Substitutions in a minibinder against a VRR-NUC domain-containing protein

The target is a VRR-NUC domain-containing protein from unclassified Caudoviricetes.

Target sequence: MKLTLKTCLARADELGIEIYGDIKKRGKTNAEDGELATFHQWVVYNYPHLAPMCFHPANEWRPDNNTTSFSHYNKMISKGYMPRLADWICLGANGAPPLLIEMKKENIQESIASAKRKQHFIDQCELLHRQQSLGSVVCIALGAEAAKTAFKEYINEYGKS

Starting binder sequence: MNDKFETGEDLRDYLVDIAEKRFKAYLEYRRNVEGASDEEIEKLKEAYDRMLKGFKKWFNKLIAQ

All structures and effects on binding described here are computed predictions, not measurements.

For the M51S candidate, the predicted strength of binding grows greatly over that of the starting design. Met51, in the binder's second helix, lies against target Met53 and Ala93. Serine keeps the Met53 contact and hydrogen-bonds to the backbone of target Gly92 and Asn94. A short side chain with a hydroxyl probably suits this target loop because it can approach the backbone closely. This candidate becomes the baseline, the design on which further substitutions are made and judged.

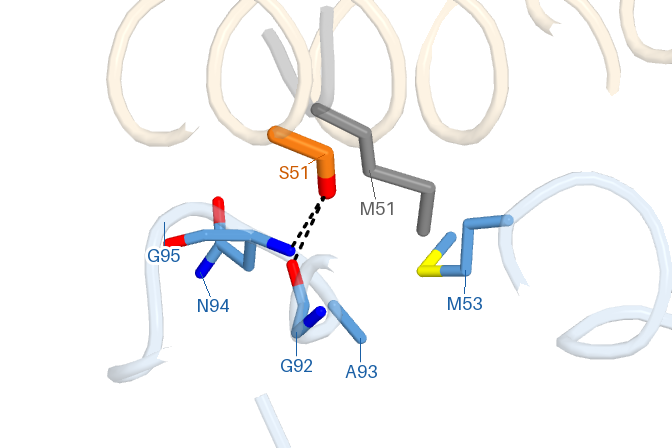
M51S is shown beside target Met53 and Gly92 to Gly95, with the old side chain gray, the new one orange and target residues blue. Dashes in these pictures mark polar contacts in a single prediction; the discussion ignores those that don't recur across predictions.

The next candidate, N2M, is predicted to bind about as tightly as the baseline. Asn2, in the binder's opening loop, touches target His72, whereas methionine finds no lasting partner. That contact appears to be dispensable, and the baseline is unchanged.

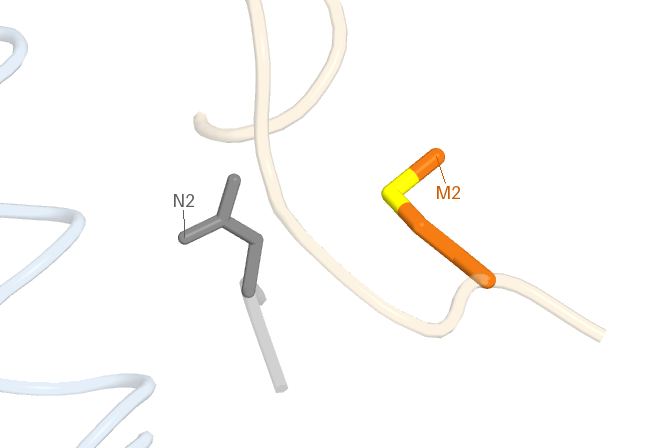
N2M is shown with the old binder laid onto the new pose and no target residue near enough to draw.

With S51Q, computed binding comes out much weaker than for the baseline. Glutamine still hydrogen-bonds to the backbone of target Gly92, but it loses the bond to Asn94 and, like methionine, rests against Ala93. Polarity alone seems insufficient when the side chain is this long. Ser51 stays.

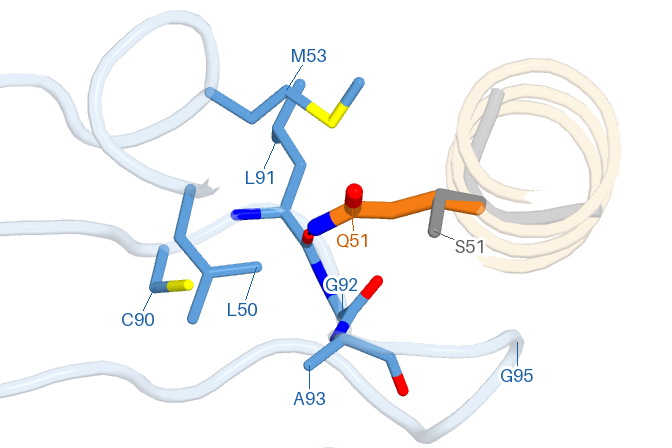
S51Q is shown with target Met53, Leu91, Gly92, Ala93 and Gly95.

For the A19L candidate, the predicted strength of binding shrinks. Ala19, in the binder's first helix, only grazes target Pro52 and Phe55. Leucine reaches target Leu91, but binder Ile18 loses contact with target Phe55, and binder Trp58 gives up packing against target Leu134 and Ser136 while gaining a hydrogen bond to the latter. The added bulk may unsettle packing elsewhere, and Ala19 is kept.

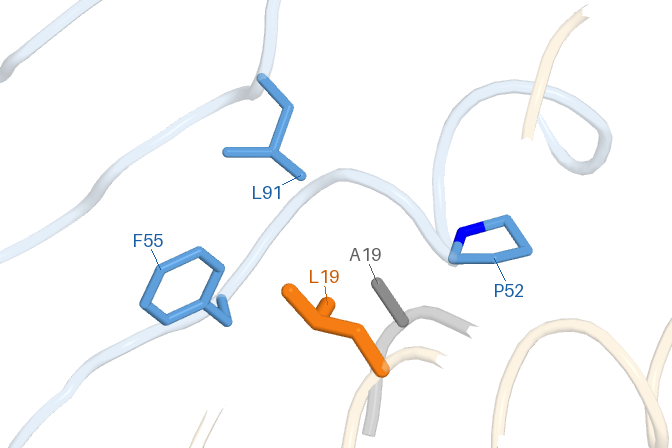
A19L is shown with target Pro52, Phe55 and Leu91.

The I18K substitution gives a binder predicted to be tighter than the baseline. Ile18, in the first helix, rests on target Phe55. Lysine preserves that contact and adds a salt bridge to target Glu60. It plausibly suits this spot because its hydrocarbon stem can cover an aromatic ring while its charged tip meets a carboxylate. Elsewhere, binder Trp58 gains a hydrogen bond to the backbone of target Gln131, and binder Ser51 loses its bond to target Gly92. I18K joins M51S in the baseline.

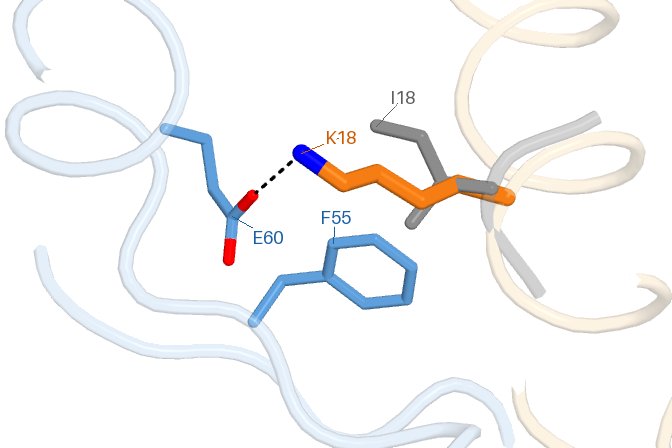
I18K is shown with target Phe55 and Glu60.

With L15W, predicted binding comes out far weaker than for the baseline. Leu15, in the binder's first helix, sits against target Phe55. The tryptophan variant cannot be placed reliably on the target, so its contacts are unknown. The indole ring may simply be too large for the space that leucine fills. Leu15 remains.

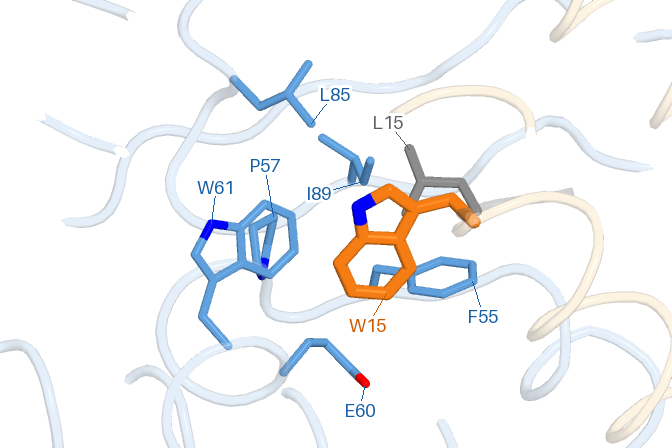
L15W is laid onto the earlier design's pose, among target Phe55, Pro57, Glu60, Trp61, Leu85 and Ile89.

For the S51I candidate, modelled binding strength falls sharply. In the current baseline, Ser51 hydrogen-bonds to the backbone of target Asn94 and Gly95. Isoleucine has no side-chain donor and instead lies against target Met53, Leu91, Gly92 and Ala93. Methionine, glutamine and isoleucine all fare much worse than serine, which suggests that this loop favors a small hydrogen-bonding partner over broader packing. Serine is retained.

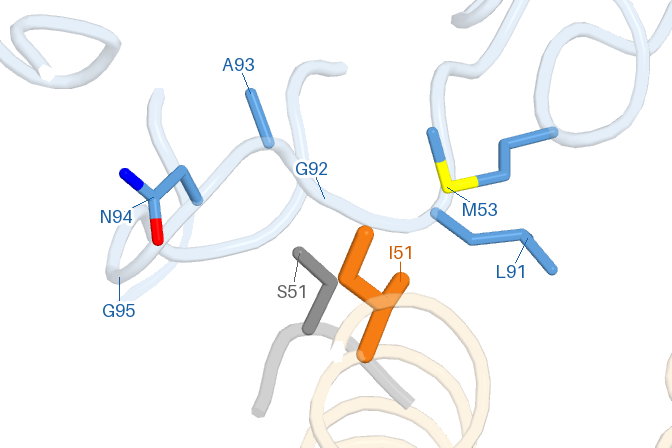
S51I is shown with target Met53 and Leu91 to Gly95.

The Y14H candidate is expected to hold the target about as tightly as the baseline does. Tyr14, in the binder's first helix, only brushes target Glu60 and Trp61 at this stage, and histidine makes no persistent contact. There is apparently little to lose in the exchange, and Tyr14 stays.

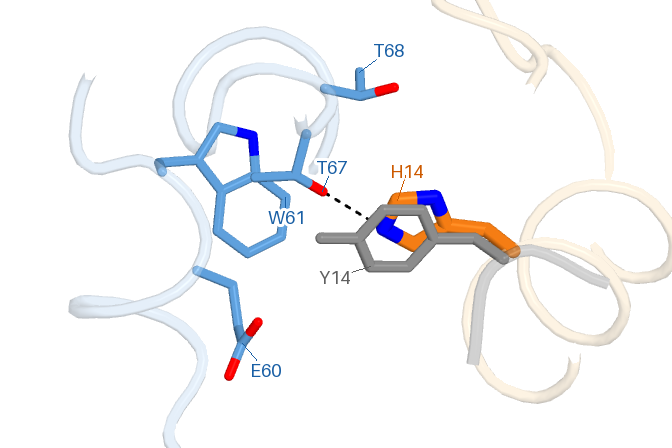
Y14H is shown with target Glu60, Trp61, Thr67 and Thr68.

With K4Y, computed binding comes out about equal to the baseline. Lys4, in the binder's opening loop, skims target Asp64 and His72, while tyrosine settles against target Ser69. Binder Ser51 regains its hydrogen bond to target Gly92, but binder Trp58 loses its bond to target Gln131. These changes bring no clear net benefit, and the substitution is not carried forward.

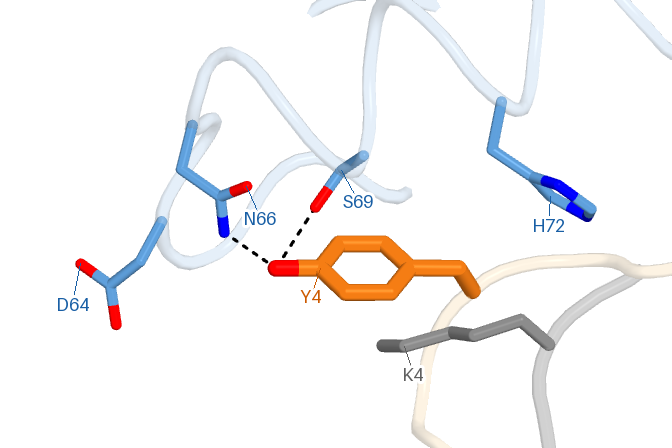
K4Y is shown with target Asp64, Asn66, Ser69 and His72.

For the G8A candidate, the predicted strength of binding persists. Gly8, in the binder's first helix, forms a backbone-to-backbone hydrogen bond with target Tyr81. Alanine instead makes a nonpolar contact with target Pro83. One interaction may roughly offset the other, and the baseline keeps Gly8.

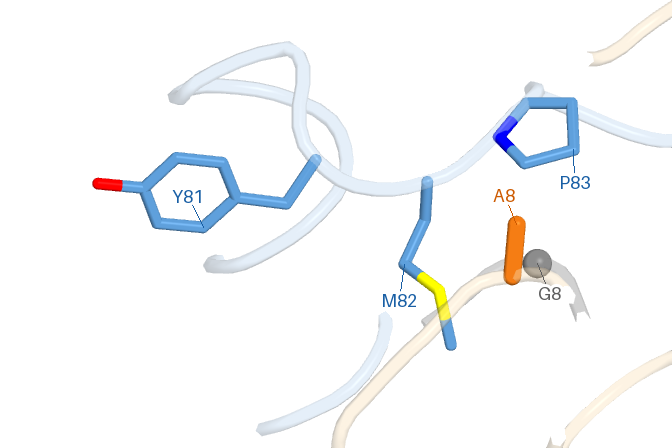
G8A is shown with target Tyr81, Met82 and Pro83.

The F23A substitution yields a binder predicted to be tighter than the baseline. Phe23, in the first helix, presses on target Pro52, whereas alanine hardly reaches Pro52 or Met53. The gains appear at other binder positions: Ala19 meets target Met53, Arg22 meets target Phe55, and Tyr48 hydrogen-bonds to the backbone of target His49. Removing the ring probably lets the surrounding residues seat better. The baseline now carries M51S/I18K/F23A.

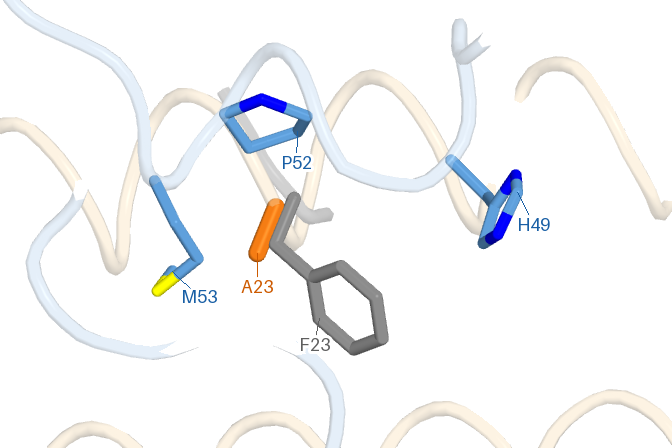
F23A is shown with target His49, Pro52 and Met53.

With D3F, predicted binding comes out much weaker than for the new baseline. Asp3, in the binder's opening loop, has no stable contact with the target, and the phenylalanine variant gives no trustworthy bound arrangement. The contacts do not explain this result. Asp3 is kept.

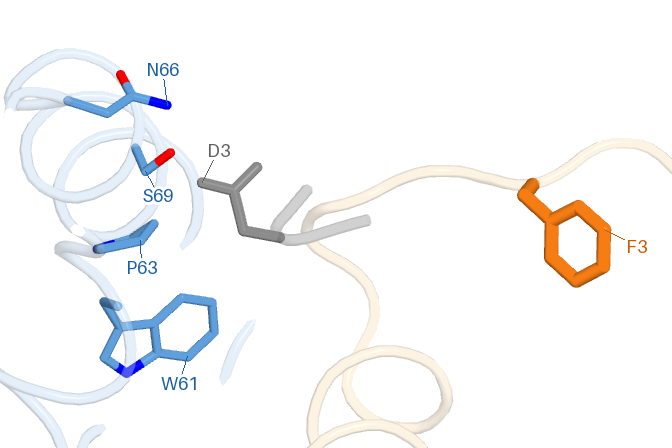
D3F is laid onto the earlier design's pose, near target Trp61, Pro63, Asn66 and Ser69.

For the F55L candidate, computed binding strength shrinks greatly. The binder's own Phe55, in its second helix, spans target Leu91 and Pro98, but leucine reaches only Leu91. The hydrogen bonds from binder Gly8 to target Tyr81 and from binder Trp58 to target Gln131 also disappear. Hydrophobic character alone seems inadequate here without the reach of the aromatic ring, so phenylalanine stays.

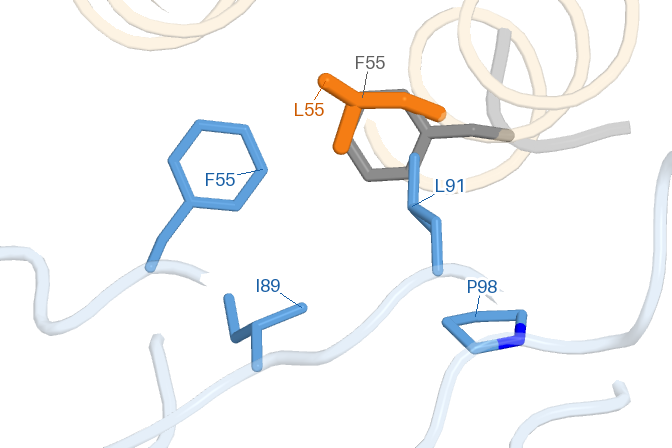
Binder substitution F55L is shown with target Phe55, Ile89, Leu91 and Pro98.

The L62T candidate is modelled as a far looser binder than the baseline. Leu62, late in the second helix, contacts target Pro83 and Leu134. Threonine touches the same residues, so the partners alone do not explain the loss, although a shorter, more polar side chain may cover them less well. Contacts also shift farther away, where binder Tyr26 and Tyr48 both lose their interactions with target His49. Leu62 is retained.

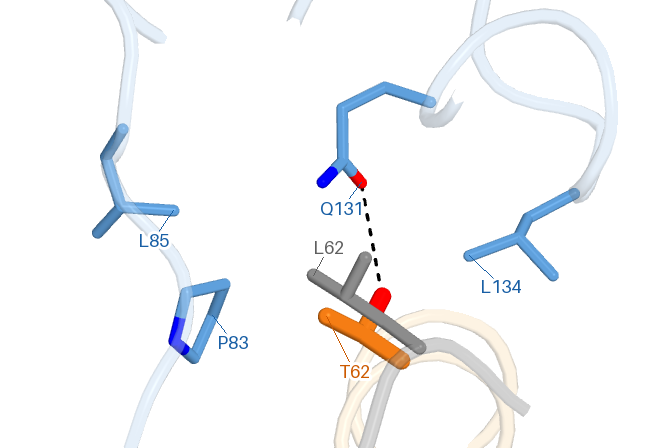
L62T is shown with target Pro83, Leu85, Gln131 and Leu134.

With L62Y, predicted binding also comes out far weaker than for the baseline. No dependable pose emerges to show what becomes of the contacts with target Pro83 and Leu134. Taken with the threonine result, this suggests a site suited to a medium-sized nonpolar side chain, though size and polarity cannot be separated here. The baseline again keeps leucine.

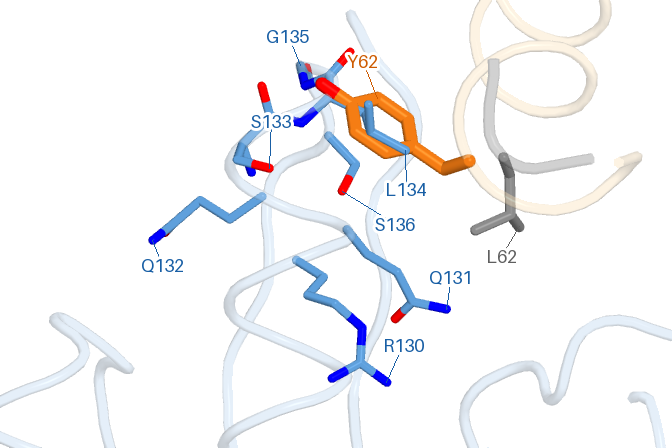
L62Y is laid onto the earlier design's pose, beside target Arg130 to Ser136.

For the Y26F candidate, the expected strength of binding drops steeply. Tyr26, in the binder's first helix, lies against target Pro48 and His49. Without the hydroxyl, the ring contacts target Ala51 and Pro52 instead, and binder Trp58 loses its hydrogen bond to target Gln131. The hydroxyl may help position the ring, although it has no identified hydrogen-bond partner on the target. Tyr26 remains.

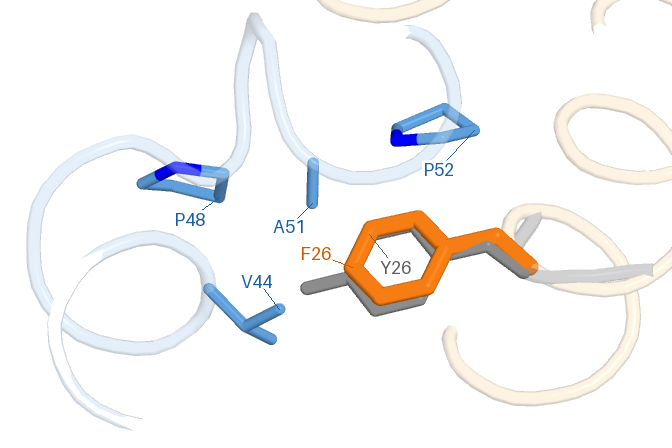
Y26F is shown with the old binder laid onto the new pose, near target Val44, Pro48, Ala51 and Pro52.

The E6K substitution gives a binder predicted to be much looser than the baseline. Glu6, in the opening loop, makes only glancing contact with target Met76, Tyr81 and Met82, and the placement of the lysine variant is uncertain. The charge reversal may matter, but these contacts do not show why. Glu6 is kept.

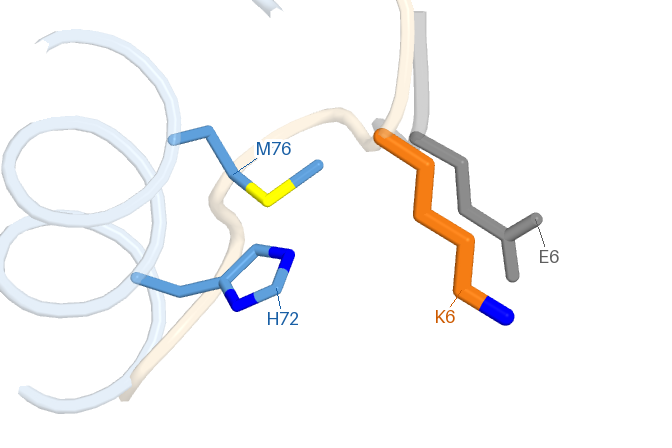
E6K is laid onto the earlier design's pose, near target His72 and Met76.

The best design overall is M51S/I18K/F23A. It is predicted to bind far more strongly than the starting design, and its interface is modelled with confidence.

Final binder sequence: MNDKFETGEDLRDYLVDKAEKRAKAYLEYRRNVEGASDEEIEKLKEAYDRSLKGFKKWFNKLIAQ

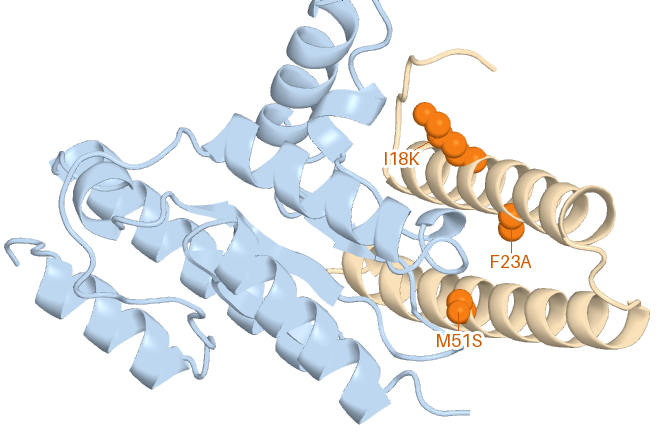
The whole final complex is shown with the target pale blue, the binder pale orange and the side chains that differ from the start as orange spheres.

Against this target, the predictions favor broad nonpolar packing combined with well-placed polar groups. From the binder's opening loop and first helix, Phe5 and Leu11 cover target Trp61 and Met82, Leu15 meets target Phe55, and Tyr26 lies on target Pro48 and His49. Long, positively charged side chains suit binder positions 18 and 22, where lysine and arginine both touch target Phe55 and pair with Glu60. Alanine is preferred to the bulkier residues compared at binder positions 19 and 23.

On the binder's second helix, the predictions favor a small hydrogen-bonding residue, Ser51, facing the target backbone from Gly92 to Gly95. Large hydrophobic residues follow: binder Phe55 on target Leu91 and Pro98, Trp58 among target Pro98, Leu100 and Leu134, Phe59 on target Pro83 and Leu85, and Leu62 on target Pro83 and Leu134. The roles of binder Phe5, Leu11, Arg22, Trp58 and Phe59 rest on modelled contacts alone, since none is varied.

The predictions disfavor added bulk at binder positions 15, 19 and 51, leucine at 55, threonine or tyrosine at 62, and removal of the Tyr26 hydroxyl. Positions 2, 4, 8 and 14 tolerate the substitutions examined, but D3F and E6K warn that a residue with little target contact is not necessarily free to change.